The starting design was a 64-residue minibinder of two helices, set against an ester cyclase from Streptomyces.

Starting design: SDKITLIMMYLIFYQQQMMFLLAELRRVDNGGGDEEEKEKKRRKVIRRIRKKVRRRKRFVKLVQ

Target: MDKKSLEELIIRYQDEVLNGHNDDLMAEIFHPDFRGETDESALEMETQGDDVRAARDFMVELRSKVAELRYTCTEMHWDGDVLRMQWTVEGIHTGTLMGFPPTNRRFAFSYPNWARFKDGRIIAARSEWDEKKLADILGA

Predicted starting complex, target first:
């Protein structure tokens, strides 16, 4: 598939799955051998697995904890065969998330994400965030 | 103003990464291969989970 078609796949993922909740379409968007991100890339290098179910379970869980959850891809550019993106996520914190009680406050933040493709589907992806930098900012 | 936003950013990414780590642990526990290789993979995944749990504990203290 050409690069424009892969960008359209990302917009379809945004509109139909992330925001439209048609999660059955994930099999058309993600490669069966998809590996999602972790903090340690060694797991991605040492194991092959189907992380599509984990990605689906994460979204289902997050939607149950965040009202009006909405994802927006605001930028895309190619770095070789890697698609680099900027995303915004927003919503209202209405449920207990990872042990934190609901604040019922609205939030919105942006973050970078990259993806790689095989056979016209997402084969690897990662959201980029700096856990240490976030902890330092919150502690200041 | 943005403390809630930073907390939500942390929690969302923490949950995302933990979900993938837990899925990997289930695959290692259910996968084939000899027991020594399986145990090696299991220890790697558990070490990563423990690291994230320790970081979350520090994060909770910082925001309280």
């Amino acid at each position: 598939m050409d690069k424009k078609s892969l960008e359209e796949l990302i917009i379809r993922y945004q509109d139909e799955v992330l925001n439209g909740h048609n999660d059955d379409l994930m099999a058309e968007i993600f490669h069966p051998d998809f590996r999602g991100e972790t903090d340690e890339s060694a797991l991605e290098m040492e194991t092959q697995g189907d992380d599509v179910r984990a990605a689906r379970d994460f979204m289902v869980e997050l939607r149950s904890k965040v009202a009006e959850l909405r994802y927006t891809c605001t930028e895309m550019h190619w770095d070789g065969d890697v698609l680099r993106m900027q995303w915004t996520v927003e919503g209202i914190h209405t449920g207990t998330l990872m042990g934190f009680p609901p604040t019922n406050r609205r939030f919105a933040f942006s973050y970078p994400n990259w993806a790689r493709f095989k056979d016209g589907r997402i084969i690897a992806a990662r959201s980029e965030w700096d856990e240490k930098k976030l902890a330092d900012i919150l502690g200041a | 103003s943005d403390k809630i936003t930073l907390i939500m950013m942390y929690l969302i990414f923490y949950q995302q990464q933990m979900m993938f780590l837990l899925a990997e642990l289930r695959r290692v526990d259910n996968g084939g291969g000899d027991e020594e290789e399986k145990e090696k993979k299991r220890r790697k995944v558990i070490r990563r989970i423990r690291k994230k749990v320790r970081r979350r504990k520090r994060f909770v203290k910082l925001v309280q």

Every structure and binding outcome described here came from computation, not experiment.

Helix 1 made most of the interface. Its I12 and F13 lay among target residues F58, F107, F109, Y111 and W129, while its F20 rested on target F34, G36, D51, A54 and A55. Helix 2 added salt bridges from K52 and R55 to target E131. Each mutant was built on, and compared with, the best design so far, called the parent sequence. All edits were to the binder.

The first mutant, L6A, shortened a helix 1 leucine that touched target L134 and L138. Its predicted affinity held steady, and the edit was not kept. Alanine reached both leucines, suggesting that the longer side chain added little.

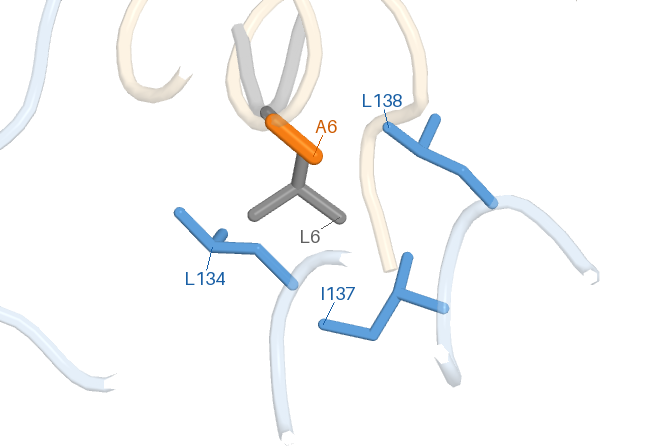
L6A near target L134, I137 and L138, with the old side chain gray, the new one orange and target residues blue. Dashes in these pictures mark polar contacts in a single prediction; the text counts only contacts that most of the models share.

Q15L replaced a glutamine midway along helix 1 that lay against target F58, E61 and M98. Predicted binding improved, and this mutant became the parent sequence. Leucine kept those neighbors and added target L62, while binder Q16 gained a hydrogen bond to target S127. This largely nonpolar patch probably suited a hydrocarbon better than an amide, which is costly to remove from water.

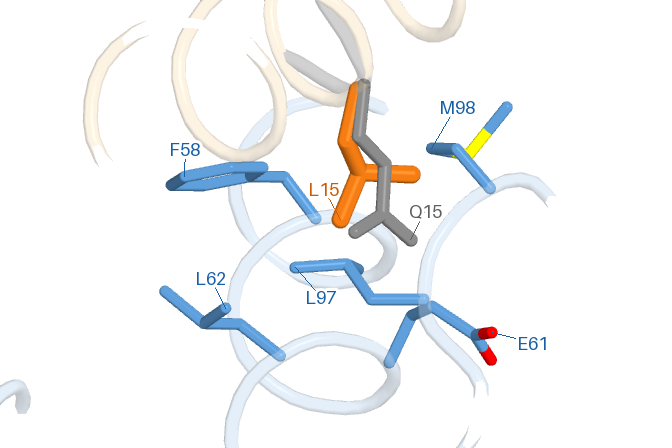
Q15L among target F58, E61, L62 and M98.

I4F enlarged a residue near the start of helix 1 that touched target R105. The prediction was essentially no change in affinity. The ring also reached target H93, T103 and F107, but the wider contact brought no evident benefit.

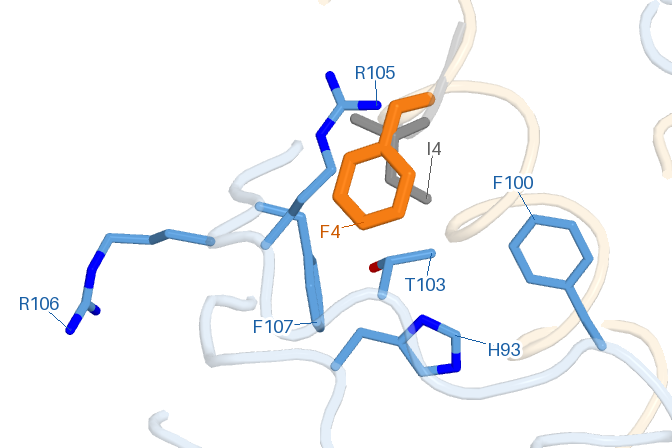
I4F near target H93, T103, R105 and F107.

L6A was tried on the new parent sequence, again trimming the leucine beside target L134 and L138. Modelled engagement persisted much as before. Alanine touched target I137 and L138, and binder Y10 lost its hydrogen bond to target E131, apparently at little cost.

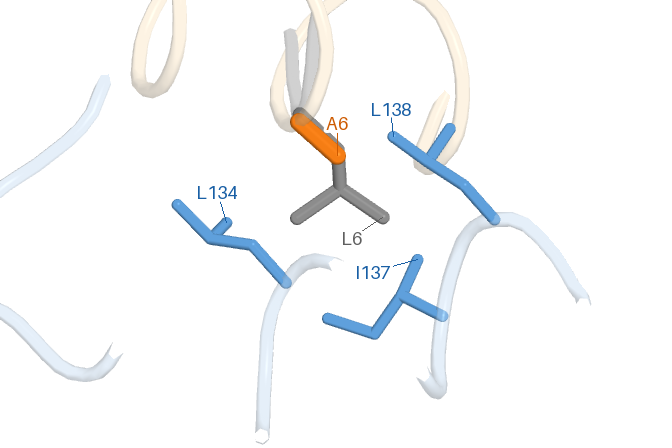
L6A beside target L134, I137 and L138.

M9Q, L11S, L21D and R27I came together in helix 1. M9 had touched target F109 and L134, L11 had met target L97 and F100, L21 had no steady partner, and R27 had formed a salt bridge with target D51. The predicted effect was severely detrimental. The mutant could not be placed reliably, perhaps because it gave up two hydrophobic contacts and a charge pair at once.

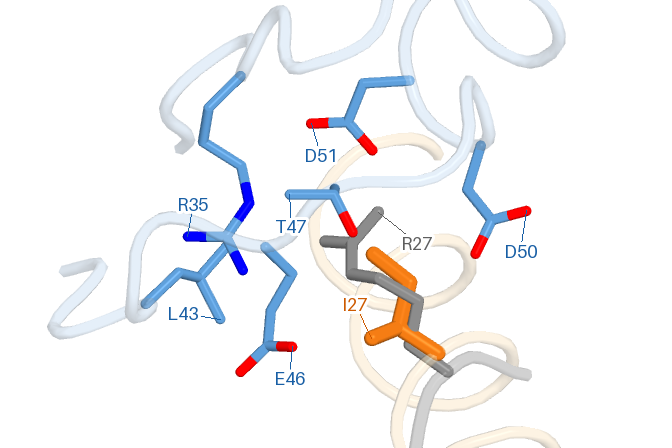
R27I, overlaid on the parent pose, near target R35, D50 and D51.

Another mutant combined L6F, L15E, R26G and R27K. The old residues had lain, respectively, by target L138, the F58 patch, R53 and D51. Computed binding was far weaker. The binder shifted, with E15 pairing with target R63 and K27 lacking the bridge to target D51. A charge in the nonpolar patch was a plausible cause, though it was not tested alone.

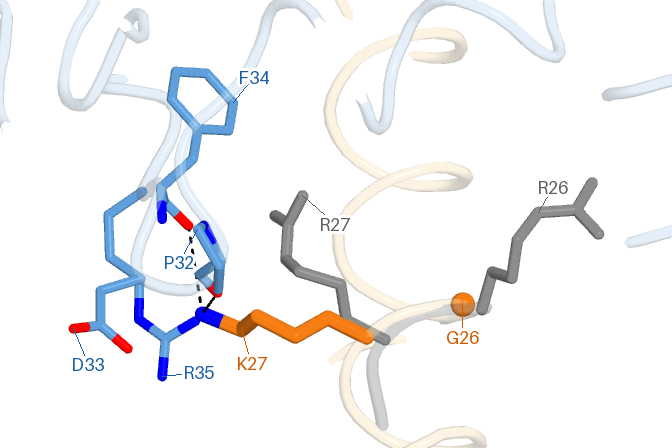
R27K and R26G near target P32 and R35, with the parent overlaid on the mutant's pose.

K52A removed a helix 2 lysine that, in this parent sequence, only grazed target D39 and E131. Predicted affinity declined sharply. Alanine had no steady partner, and the binder moved, losing contacts at I4, T5 and L6. The lysine's charge may have helped orient the binder, but its slight contacts did not explain so large a loss.

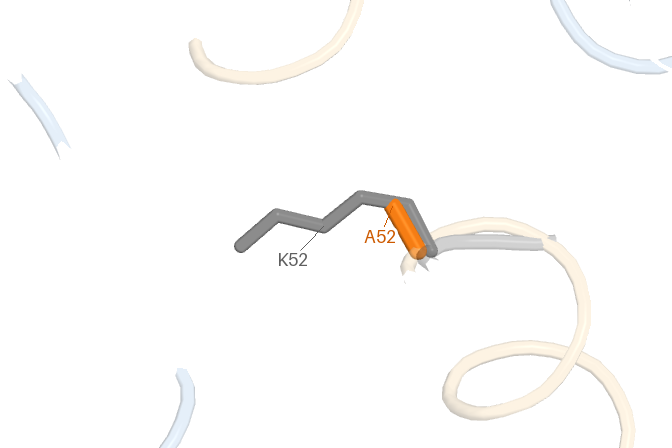
K52A, with the parent overlaid on the mutant's pose.

Y10M, F20M, R48N and R55H altered both helices. Y10 had touched target W129 and, like R55, bonded to target E131. F20 had occupied the site by target F34 and A54, and R48 had brushed target D39 and S41. Predicted binding was reduced. In a shifted pose, M20 met target M26, F30 and F34, and both bonds to target E131 were gone. Losing either the rings or the bonds could have been responsible.

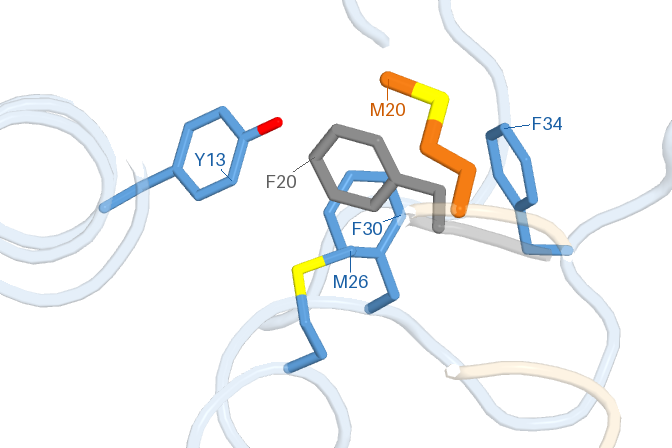
F20M near target M26, F30 and F34, with the parent overlaid on the mutant's pose.

S1P, L15A, R26I and V63R followed. S1 had no regular contact, while L15 had lain in the target's F58 patch, R26 beside its R53 and V63 on its F100. A large loss of affinity was predicted, and no dependable pose emerged. Shrinking L15 and charging position 63 may both have undermined hydrophobic packing.

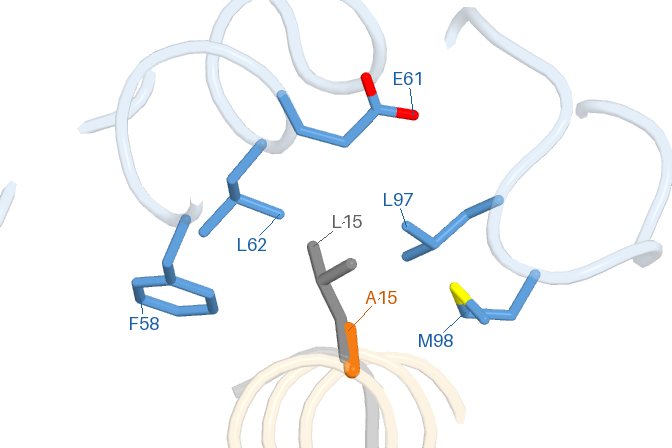
L15A, overlaid on the parent pose, among target F58, L62 and M98.

F20K, R26D, F59R and V60I changed residues that had touched target F34, R53, L138 and F100, respectively. Modelled engagement waned greatly. K20 and D26 formed salt bridges with target D51 and R53, yet the pose shifted, and binder positions 6 and 59 left target L138. The new charge pairs apparently could not repay the lost nonpolar packing.

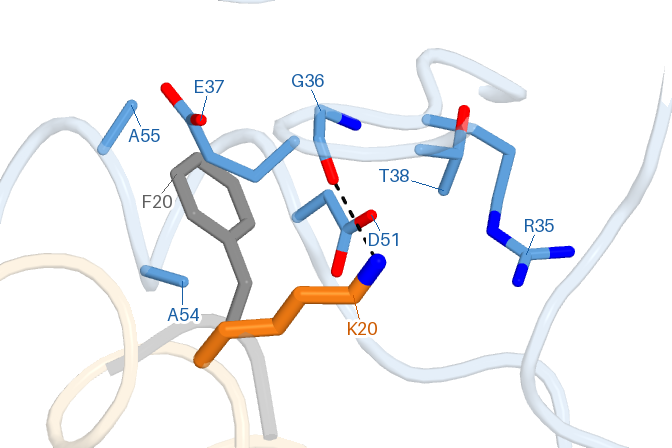
F20K near target R35, G36 and D51.

R56F replaced a helix 2 arginine that hydrogen-bonded to the backbone of target M98. The predicted effect was neutral. Phenylalanine lay against target M98 and F100, possibly trading the bond for packing of similar worth.

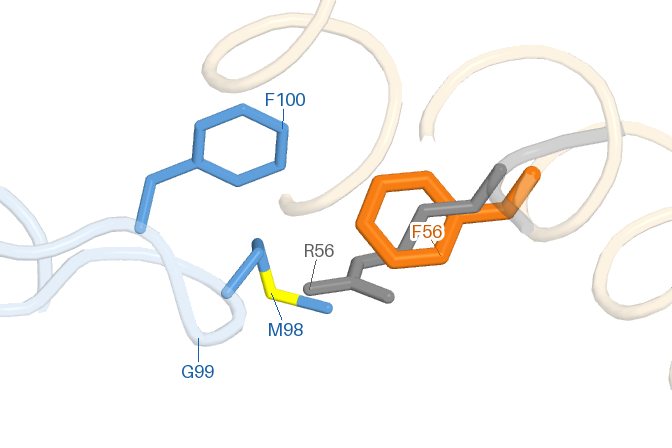
R56F beside target M98, G99 and F100.

K3Y, T5D, M19Y and R56L were made together. K3 had skimmed target L138, T5 had touched target F109, M19 had lain across target D57, F58 and E61, and R56 had bonded to target M98. Computed binding was tighter, and all four edits entered the parent sequence. Y3 settled against target L138, D5 hydrogen-bonded to the backbone of target A108, Y19 added a hydrogen bond to target E61, and L56 stayed against target M98. Binder D2 also paired with target R105, and binder Y14 took over from Y10 in bonding to target E131. Polar bonds added around the hydrophobic core probably helped, but no single edit could be credited.

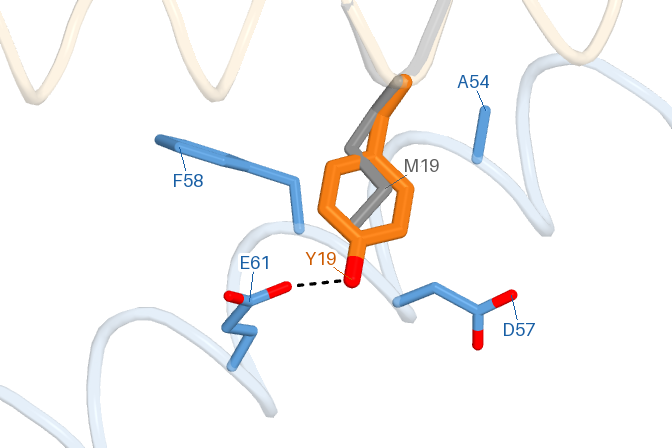
M19Y beside target D57, F58 and E61.

M8A, Y14L, Y19H and F20Y all fell in helix 1. M8 had touched target H93 and F107, both tyrosines had bonded to target glutamates, and F20 had sat by target F34. Predicted affinity held steady, so the parent sequence stood. A8 still reached target F107, H19 kept the bond to target E61, and Y20 kept the old ring's neighbors. These preserved contacts may explain the tolerance, although L14 could not bond to target E131.

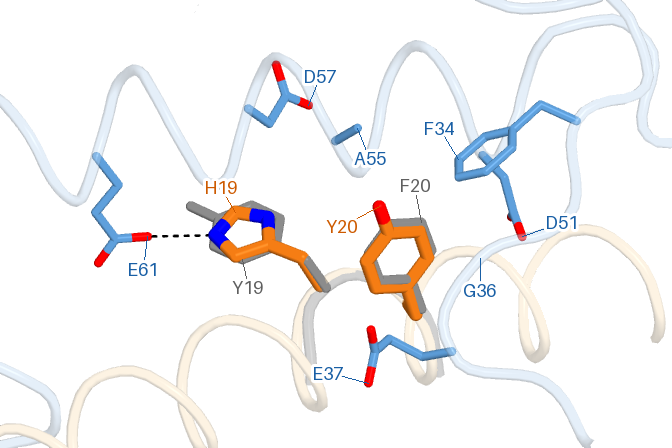
F20Y and Y19H near target F34, D51, D57 and E61.

I4F was then made on this parent sequence, where isoleucine touched target T103 and R105. Predicted binding was about the same. The ring again added target H93 and F107, suggesting that extra bulk here was accepted but unrewarded.

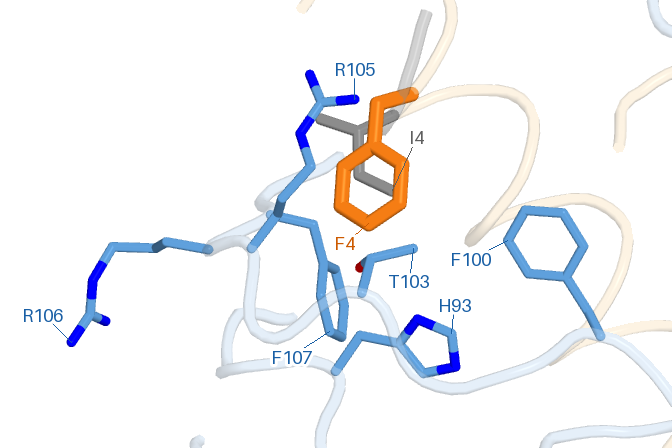
I4F beside target H93, T103, R105 and F107.

R27Y replaced the arginine that paired with target D51, touched target M45 and T47, and lay near the like-charged target R35. The prediction was a loss of affinity. Tyrosine rested on target T47, Q48 and G49, and binder Q16 lost its bond to target S127. The salt bridge was probably worth more than relief from the repulsion.

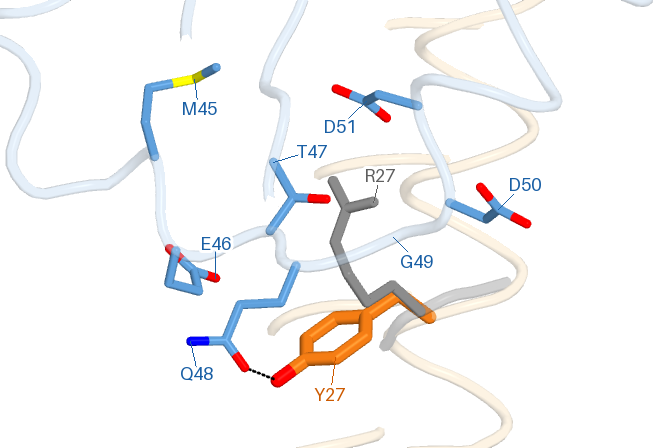
R27Y near target T47, Q48, G49 and D51.

K41L changed a helix 2 lysine with no lasting target contact. Modelled engagement was essentially unchanged. Leucine found no partner either, as expected for a position outside the interface.

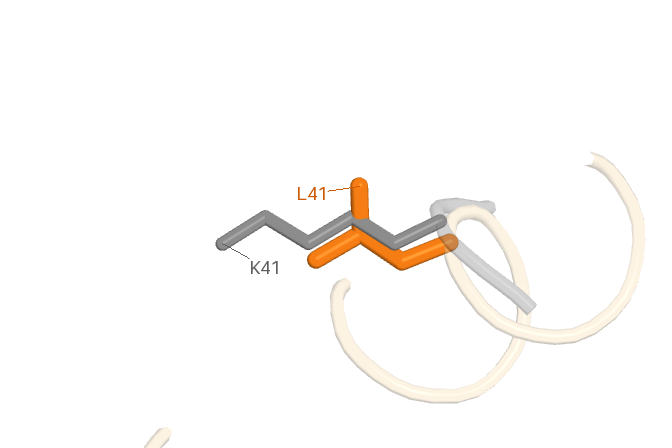
K41L on the binder.

L11Y, F20W, V60D and V63A altered the ring by target F34 and three residues that touched target F100. The predicted effect was detrimental. Y11 added target M98, but W20 lacked the contact with target A55, and D60 left the target. Thinner packing around target F100 or an oversized ring at position 20 could have contributed.

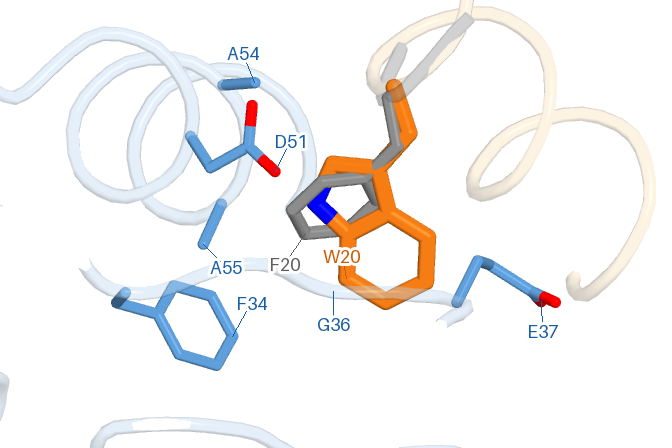
F20W among target F34, G36, A54 and A55.

L11A, F20Y, F59P and V63E were combined next. L11 and V63 had touched target F100, F20 had sat by target F34, and F59 had covered target L138 and A140. Computed binding was weaker. A11 and Y20 kept their neighbors, but P59 only grazed target A140, and E63 had no steady partner. Since Y20 had been tolerated in another combination, the other edits seemed likelier causes, especially a proline within a helix.

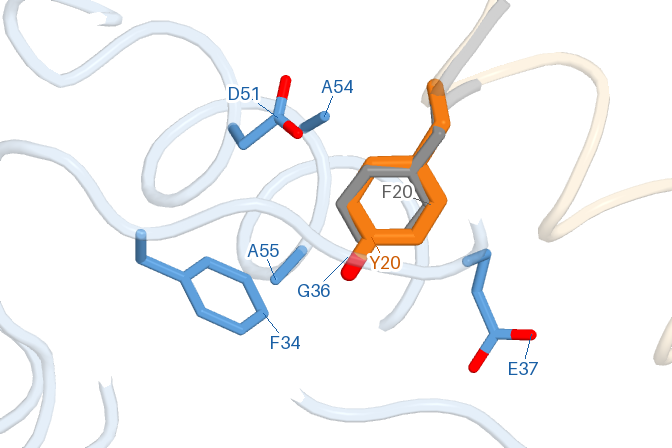
F20Y among target F34, G36, A54 and A55.

Y10F removed the hydroxyl from a ring touching target W129 and L134. Predicted affinity held steady, and the edit was not kept. Phenylalanine retained both neighbors and added target A135 and L138. The hydroxyl, no longer bonded to target E131 in this parent sequence, appeared dispensable.

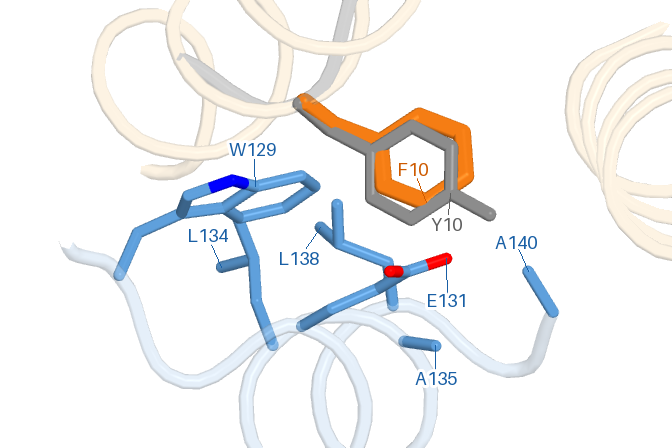
Y10F near target W129, L134, A135 and L138.

The best design therefore carried K3Y, T5D, Q15L, M19Y and R56L. It had a confidently modelled interface and was predicted to bind far better than the start.

Final design: SDYIDLIMMYLIFYLQQMYFLLAELRRVDNGGGDEEEKEKKRRKVIRRIRKKVRRLKRFVKLVQ

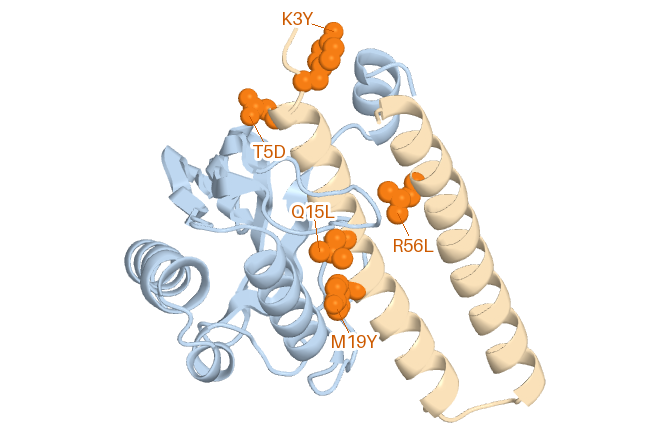
The final complex, with the target pale blue, the binder pale orange and side chains that differ from the start as orange spheres.

Against this target, the predictions favored a hydrophobic helix 1 face built on M9, L11, I12 and F13, with leucine at position 15 against target F58 and M98. They favored phenylalanine at position 20, or perhaps tyrosine, and nonpolar residues at 59, 60 and 63 against target F100 and L138, although these positions were only changed in combination. Around that core, the best design used D5 and Y19 for hydrogen bonds, and single edits supported keeping R27 and K52, which paired with target D51 and E131. Binder positions 4, 6, 10, 41 and 56 each tolerated a substitution. The predictions argued against removing R27 or K52 and, less directly, against shrinking L15, putting proline in helix 2, or placing charges at the hydrophobic positions, even where a new salt bridge could form.